# Side-chain swaps in a minibinder against an SMI1/KNR4 family protein

The binder covers a patch of strands and loops on an SMI1/KNR4 family protein from Bacillales. This surface mixes exposed aromatic rings, an acid-rich loop and a short loop containing serine and glycine.

Target sequence: MIFEKISFYPGKITYEDFDIDINKPLDFEDDGLKEDMFKVQYPDNFILDIGWYSGVNKFNIYIIKDFDWDNPIKKTECDLVDLYSKTETYAVYIRDLLSN

Starting binder, 72 residues: VVVYTPGELAERRFKFRRLLDEGEYQYRAAVASGEATPAELERIIRFEERKARRYAPDLTEFRELLEARIAQ

Predicted starting complex, target first:
């Protein structure tokens, strides 16, 4: 599990399909690289969503509030090497918002 | 018949739109590199259609919308 050491509390992982070999160079034609790869559902309708977008050949990480996909609270694009750290940063961000 | 919540529909529409953006980008990149043949256009459309099936069961609409974007 790529995010094994990240706490998503108080969110719950609702989707996880990392069906790629992260120890090899990414194959951009791999069917496992898709828009629905990882999702965490939080209280107050926050969503942390991760997918691969072939138009930019990057992972995209979104924080969505109240299902407003057109106006993400936060979004970023990254390569695999940065995916863990950016995911952790976003998870901490949501946790801090919900803890205040 | 699958019934989606409004939130699920919003997500699906967003990701459908992103696939259109991806196809348009790939086509314009092919034009810029001098590789925009009919075969390459068909390859791009089929690649994105396969992914779009998760978000839009009627792929005729996806192809028409992508072709319309490219014609602009």
């Amino acid at each position: 599990m790529i995010f094994e050491k990240i706490s998503f509390y108080p969110g719950k992982i609702t989707y996880e399909d990392f069906d790629i070999d992260i120890n090899k160079p990414l194959d951009f034609e791999d069917d496992g690289l898709k828009e629905d790869m990882f999702k965490v559902q939080y209280p107050d309708n926050f969503i942390l969503d991760i997918g691969w977008y072939s138009g930019v050949n990057k992972f995209n990480i979104y924080i969505i509030k109240d299902f407003d996909w057109d106006n993400p609270i936060k979004k970023t694009e990254c390569d695999l090497v940065d995916l863990y750290s950016k995911t952790e940063t976003y998870a901490v961000y949501i946790r801090d918002l919900l803890s205040n | 018949v699958v019934v989606y919540t409004p939130g699920e529909l919003a997500e699906r529409r967003f990701k459908f739109r992103r696939l259109l953006d991806e196809g348009e980008y790939q086509y314009r990149a092919a034009v810029a590199s001098g590789e925009a043949t009919p075969a390459e256009l068909e390859r791009i459309i089929r690649f994105e259609e396969r992914k779009a099936r998760r978000y839009a069961p009627d792929l005729t609409e996806f192809r028409e919308l992508l072709e319309a974007r490219i014609a602009q």

The binder meets the patch with its first two helices. All structures and binding effects described here are computed predictions, and none has been measured. Each step applies its swaps to the best design so far and is compared with that design. Swaps always refer to binder residues.

## Step 1: Phe14Tyr and Leu19Met

According to the structural model, Phe14Tyr with Leu19Met leaves binding about the same. On helix 1, binder Phe14 rests against target Tyr62 and Trp69. Tyrosine keeps that arrangement and adds a hydrogen bond to Tyr62. Binder Met19 lies against target Glu35, which leucine only grazed. The added contacts bring no clear predicted gain, and neither swap is kept.

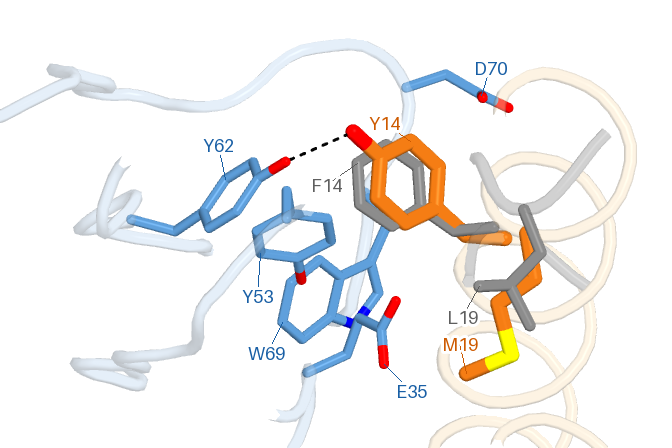
Phe14Tyr and Leu19Met near target Glu35, Tyr62 and Trp69, with old side chains in gray, new ones in orange and target residues in blue. In every panel, a dashed line is a polar contact in that particular model; only those that persist from model to model count as bonds in the text.

## Step 2: Leu19Ile and Glu48Tyr

Predicted affinity after Leu19Ile and Glu48Tyr stands above that of the best design so far. Binder Ile19 settles against target Glu35. On helix 2, binder Glu48 had no lasting contact, whereas tyrosine leans on target Ser54 and hydrogen-bonds to it. Nearby, binder Lys15 gains contact with target Glu35 and loses its salt bridge to target Asp36. A closer fit and one less acid facing an acidic surface may both help, though their shares cannot be separated. Both swaps are carried forward.

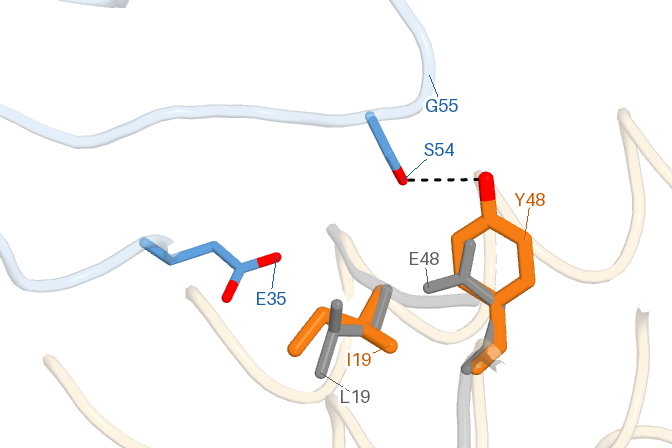
Glu48Tyr and Leu19Ile with target Glu35, Ser54 and Gly55.

## Step 3: Glu11Tyr, Phe14Lys and Phe47Trp

In this binder, Glu11Tyr, Phe14Lys and Phe47Trp together sharply reduce predicted binding. The variant cannot be placed reliably on the target, so only the old contacts are known. Binder Glu11 paired with target Lys39 and touched Trp69, binder Phe14 sat against target Tyr62 and Trp69, and binder Phe47 covered target Glu29 and Ser54. A charged lysine seems a poor substitute for a ring beside aromatics, but any of the swaps could be responsible. All are dropped.

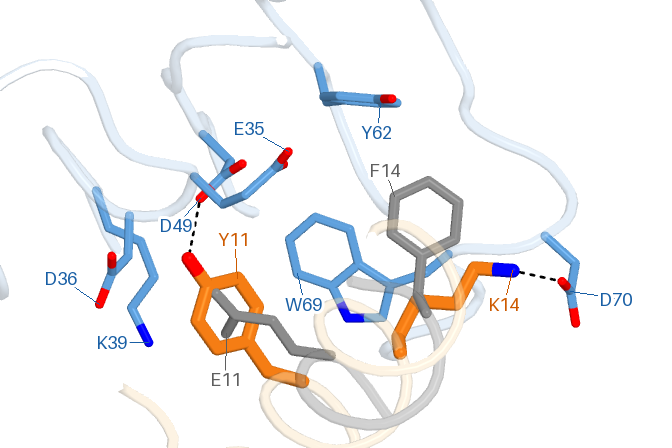
Glu11Tyr and Phe14Lys with target Lys39, Asp49, Tyr62 and Trp69.

## Step 4: Lys15Leu and Glu22Ala

According to the structural model, Lys15Leu with Glu22Ala greatly decreases binding. Binder Lys15, on helix 1, formed a salt bridge with target Asp49, hydrogen-bonded to the backbone of target Glu35 and lay along target Trp69. Leucine has no charge or side-chain donor and only brushes the acidic loop. Further along the helix, binder Ala22 loses the hydrogen bond that glutamate made to the target's Gly55 backbone. Both losses plausibly matter, and the pair is discarded.

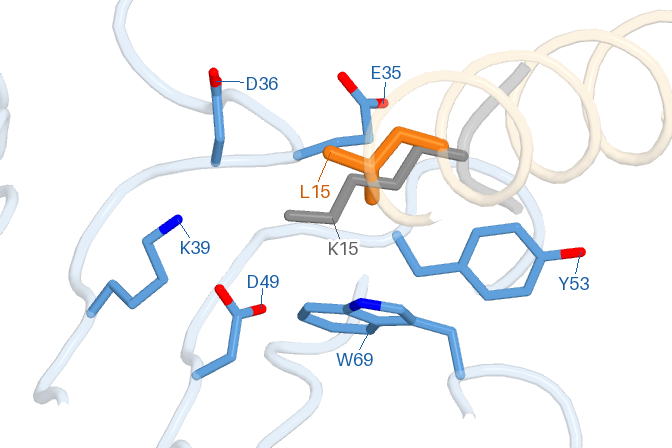
Lys15Leu with target Glu35, Asp36, Asp49 and Trp69.

## Step 5: Arg43Asn and Tyr55Arg

Affinity after Arg43Asn and Tyr55Arg is predicted to fall below that of the best design so far. On helix 2, binder Asn43 gives up arginine's salt bridge to target Glu29. Binder Tyr55 lay across target Glu35 and Asp36 and hydrogen-bonded to Asp36. Arginine replaces this with a salt bridge to Asp36, while binder Arg54 loses its own bridge to that acid. The new charge may simply displace an existing pairing at the cost of the ring's fit. Neither swap stays.

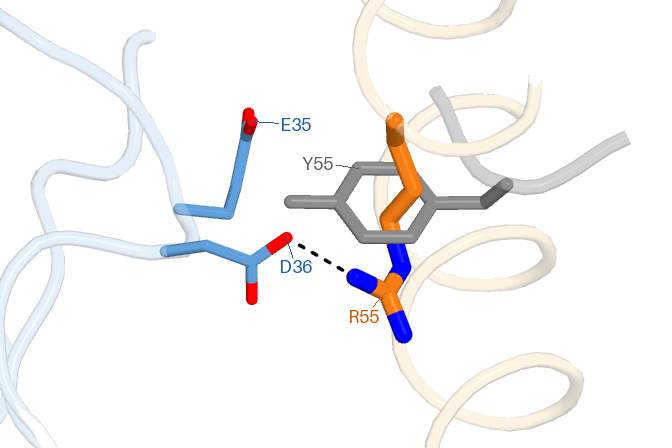
Tyr55Arg with target Glu35 and Asp36.

## Step 6: Gly7Arg, Arg17Gly and Glu22Gln

In this binder, Gly7Arg, Arg17Gly and Glu22Gln lower the computed binding. Binder Arg7, early in helix 1, reaches target Phe67, and position 17 has no stable contact before or after. Binder Gln22 removes a negative charge near target Glu35, keeps the bond to the target's Gly55 backbone and adds hydrogen bonds to target Ser54. Binder Tyr48, however, no longer rests on Ser54. The mostly favorable contacts do not explain the decline, although a mid-helix glycine could destabilize the binder. The swaps are set aside.

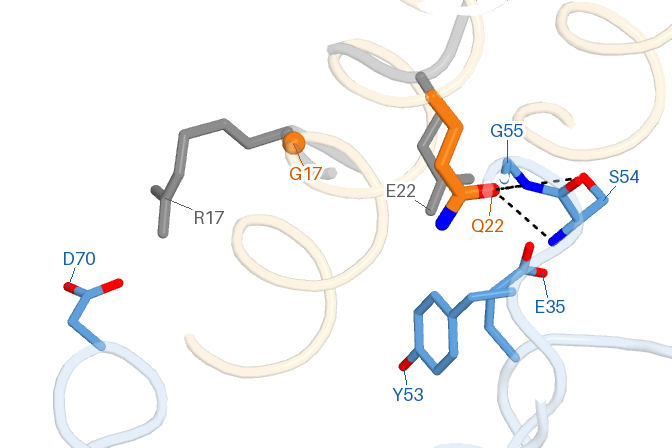
Glu22Gln and Arg17Gly with target Tyr53, Ser54, Gly55 and Asp70.

## Step 7: Glu22Phe and Phe47Asp

According to the structural model, Glu22Phe with Phe47Asp decreases binding. Binder Phe22 spreads over target Tyr53, Gly55 and Val56 but cannot hydrogen-bond to their backbone. Binder Asp47 loses the ring's contacts with target Glu29 and Ser54, and its neighbors Arg43 and Tyr48 let go of those same target residues. An acid near Glu29 probably loosens this part of helix 2. The pair is not retained.

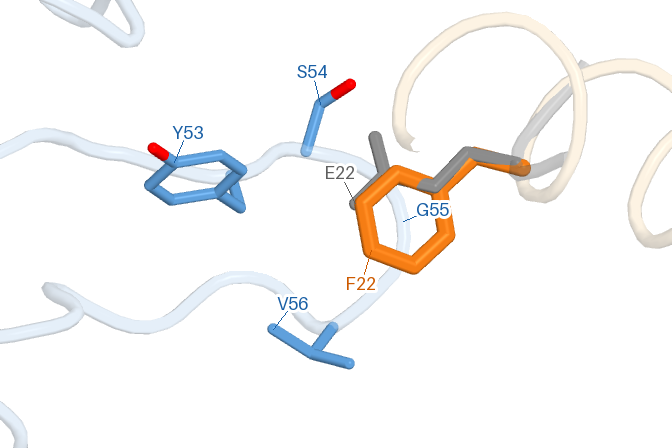
Glu22Phe with target Tyr53, Ser54, Gly55 and Val56.

## Step 8: Tyr25Asn and Ala56Ser

Modelled affinity after Tyr25Asn and Ala56Ser exceeds that of the best design so far. Binder position 25 is on helix 1, and position 56 is in the loop after helix 2. Neither holds a persistent target contact in the preceding design or in this one, so the contacts offer no explanation. An effect on the binder's own shape is possible. Both swaps are carried forward.

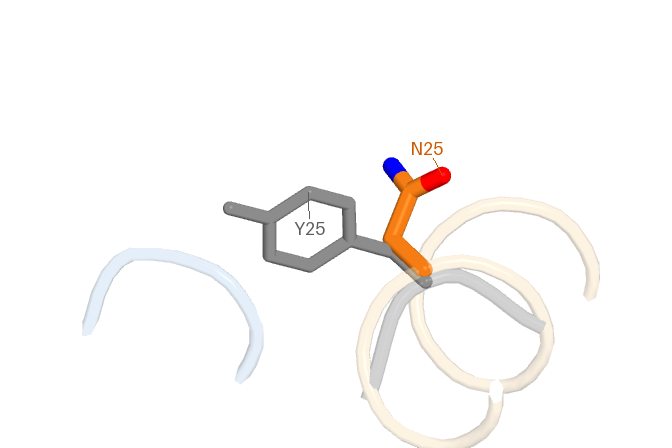
Tyr25Asn, with no target residue near enough to be drawn.

## Step 9: Gly7Ile and Glu22Trp

In this binder, Gly7Ile with Glu22Trp is predicted to reduce binding severely. Binder Ile7 meets target Phe67, which glycine only skimmed. Binder Trp22 covers target Gly55 and Val56 without glutamate's backbone hydrogen bond. Across on helix 2, binder Lys51 loses its salt bridge to target Glu35 and its contact with target Ser54. The added bulk may shift how the helices sit. Both swaps are dropped.

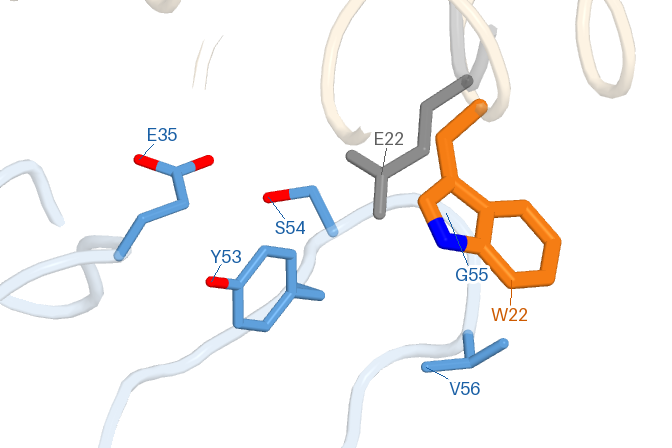
Glu22Trp with target Glu35, Ser54, Gly55 and Val56.

## Step 10: Glu11Ala, Arg17Tyr and Glu61Ala

According to the structural model, Glu11Ala, Arg17Tyr and Glu61Ala together increase binding. Binder Ala11 still touches target Trp69, giving up a salt bridge to target Lys39 but also an unfavorable approach to target Asp49. Binder Tyr17 loses the bridge that arginine makes to target Asp70 in the preceding design. Binder position 61, on helix 3, stays off the interface.

Meanwhile, binder Ala10 meets target Phe67 and binder Tyr55 gains hydrogen bonds to target Glu35, though binder Lys15 leaves target Trp69. Relief of repulsion and a closer seating may outweigh the lost bridges, but no swap can be credited alone. All three are carried forward.

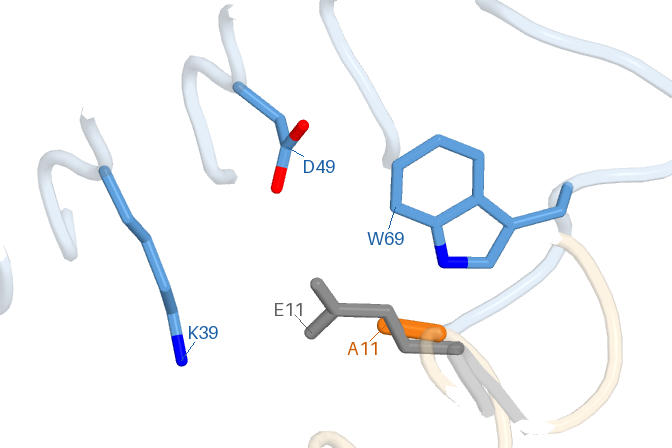
Glu11Ala with target Lys39, Asp49 and Trp69.

## Step 11: Phe14Tyr and Glu22Met

Expected affinity after Phe14Tyr and Glu22Met stands below that of the best design so far. Binder Tyr14 again adds a hydrogen bond to target Tyr62. Binder Met22 lies against target Tyr53 and Gly55 without bonding to the backbone, and binder Phe47 slips off target Glu29. Since Phe14Tyr was part of a neutral pair in step 1, methionine is the likelier cause, though the background has changed. Neither swap is kept.

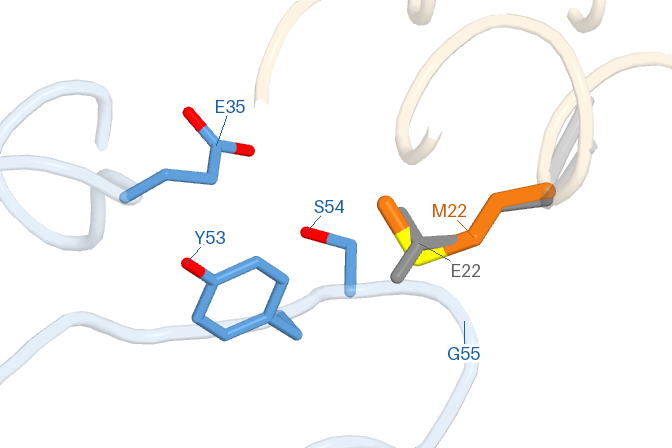
Glu22Met with target Glu35, Tyr53, Ser54 and Gly55.

## Step 12: Lys15Trp and Phe47Gln

In this binder, Lys15Trp with Phe47Gln greatly reduces modelled binding, and no dependable bound arrangement emerges. Tryptophan cannot reproduce the salt bridge from binder Lys15 to target Asp49. Glutamine removes the binder ring that covered target Glu29 and Ser54. Each helix probably loses a foothold, and the pair is discarded.

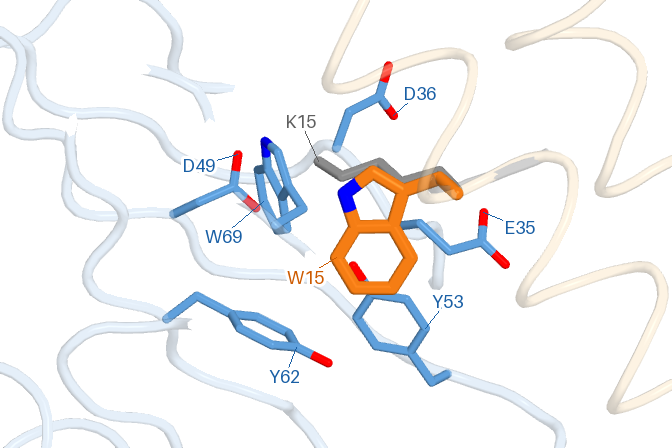
Lys15Trp, laid onto the earlier design's pose, with target Glu35, Asp36, Asp49 and Trp69.

## Step 13: Gly7Phe and Lys15Asn

According to the structural model, Gly7Phe with Lys15Asn strongly decreases binding. The variant's position on the target is uncertain. Phenylalanine adds bulk where binder Gly7 just reached target Phe67. Asparagine is polar, but shorter than lysine and uncharged. Together with the leucine and tryptophan variants, this suggests that binder position 15 needs reach and positive charge to link target Glu35 and Asp49. Neither swap stays.

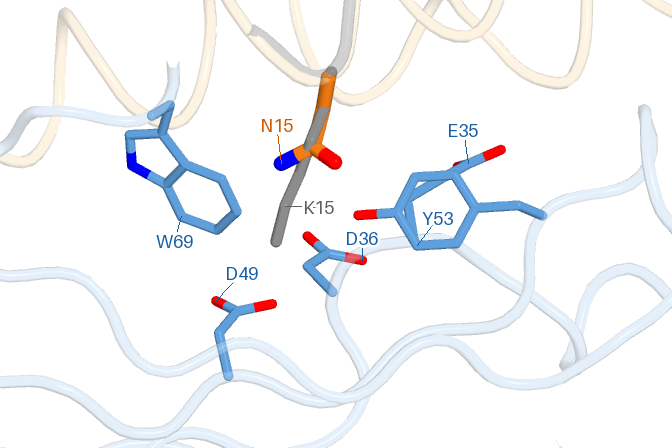
Lys15Asn, laid onto the earlier design's pose, with target Glu35, Asp36 and Asp49.

## Step 14: Phe14Leu, Arg18Ala and Phe47Tyr

Predicted affinity after Phe14Leu, Arg18Ala and Phe47Tyr stands far below that of the best design so far, with no trustworthy placement of the binder. On helix 1, binder Arg18 lay along target Tyr53 and hydrogen-bonded to target Asn60 and Tyr62, roles that alanine cannot fill. Leucine removes the ring beside target Tyr62 and Trp69. Phe47Tyr, next to target Glu29 and Ser54, is chemically milder, but its effect is not isolated. All are dropped.

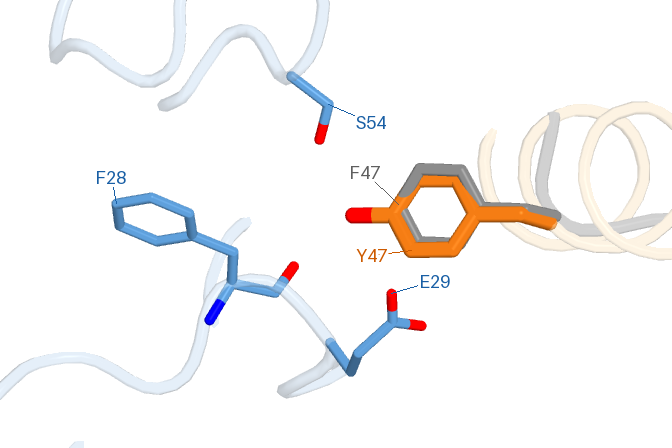
Phe47Tyr, laid onto the earlier design's pose, with target Phe28, Glu29 and Ser54.

## Step 15: Glu22Gln and Tyr48Phe

In this binder, Glu22Gln with Tyr48Phe weakens predicted binding. Binder Gln22 touches target Tyr53 and Gly55, this time without the backbone hydrogen bond. Binder Phe48 stays against target Ser54 and also reaches Gly55. Target Glu35 gains a salt bridge from binder Arg18 but loses its bridge with binder Lys51 and its side-chain bond to binder Tyr55. That rearrangement may account for the decline, and the swaps are set aside.

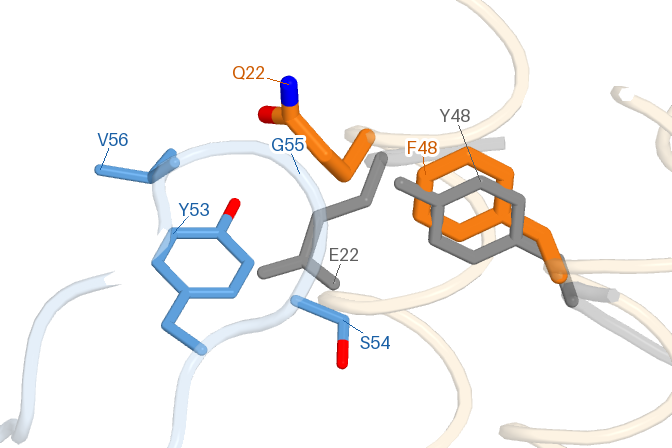
Glu22Gln and Tyr48Phe with target Tyr53, Ser54, Gly55 and Val56.

## Step 16: Ala11Met and Lys51Gln

According to the structural model, Ala11Met with Lys51Gln decreases binding by a wide margin. Binder Met11 keeps contact with target Trp69, but binder Ala10 parts from target Phe67. Binder Lys51 tied together the target's Leu33 backbone, Glu35 side chain and Ser54, and glutamine only grazes them. Losing that positive charge is a plausible cause, and extra bulk at position 11 may contribute. Neither swap is kept.

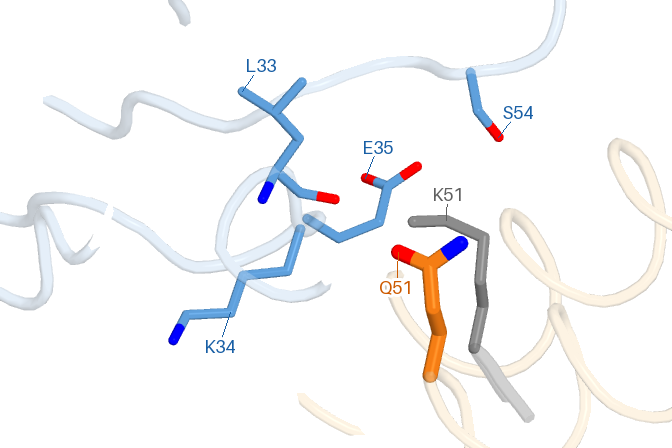
Lys51Gln with target Leu33, Lys34, Glu35 and Ser54.

## The resulting design

The best design overall comes from step 10. It carries Glu11Ala, Arg17Tyr, Leu19Ile, Tyr25Asn, Glu48Tyr, Ala56Ser and Glu61Ala. It is predicted to bind far better than the starting design, and its modelled interface is confident.

Final sequence: VVVYTPGELAARRFKFYRILDEGENQYRAAVASGEATPAELERIIRFYERKARRYSPDLTAFRELLEARIAQ

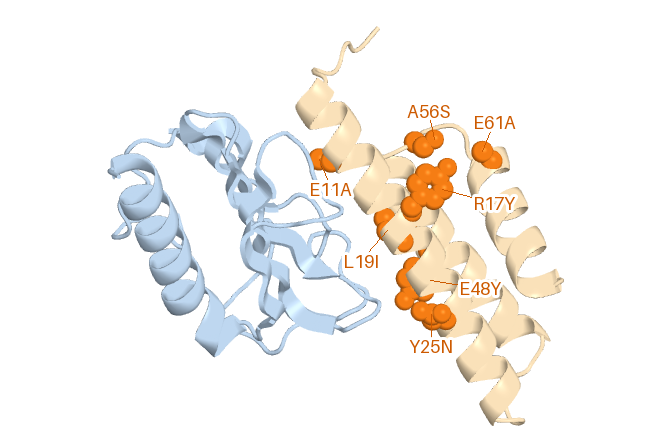
The whole final complex, with the target in pale blue, the binder in pale orange and side chains that differ from the start as orange spheres.

## What this target wants from a binder

Every step combines swaps, so these preferences are inferences. Facing the target's acids, the predictions favor long, positively charged side chains. Binder Lys15 pairs with target Asp49, and binder Lys51 with target Glu35. Binder Arg43, Arg50 and Arg54 pair with target Glu29, Asp31 and Asp36, respectively. Binder Ile19 and Tyr55 fit against target Glu35, with the tyrosine also hydrogen-bonding to it and to Asp36.

At the target's aromatics, the predictions favor a ring at binder position 14 against Tyr62 and Trp69, and binder Arg18 reaching Tyr53, Asn60 and Tyr62. Small residues at binder positions 7, 10 and 11 appear to suit the surface at target Phe67 and Trp69.

Around target Ser54 and Gly55, the favored binder residues are Phe47, Tyr48 and Glu22. Every variant replacing Glu22 is predicted to bind less well, despite that glutamate's closeness to target Glu35. Its backbone hydrogen bond cannot be the whole reason, since glutamine keeps it in step 6.

The predictions argue against removing the charge at binder positions 15 or 51, replacing Glu22 or Phe47, and adding bulk at positions 7 or 11. They favor preserving the network around the target's acidic loop over adding new contacts at its expense.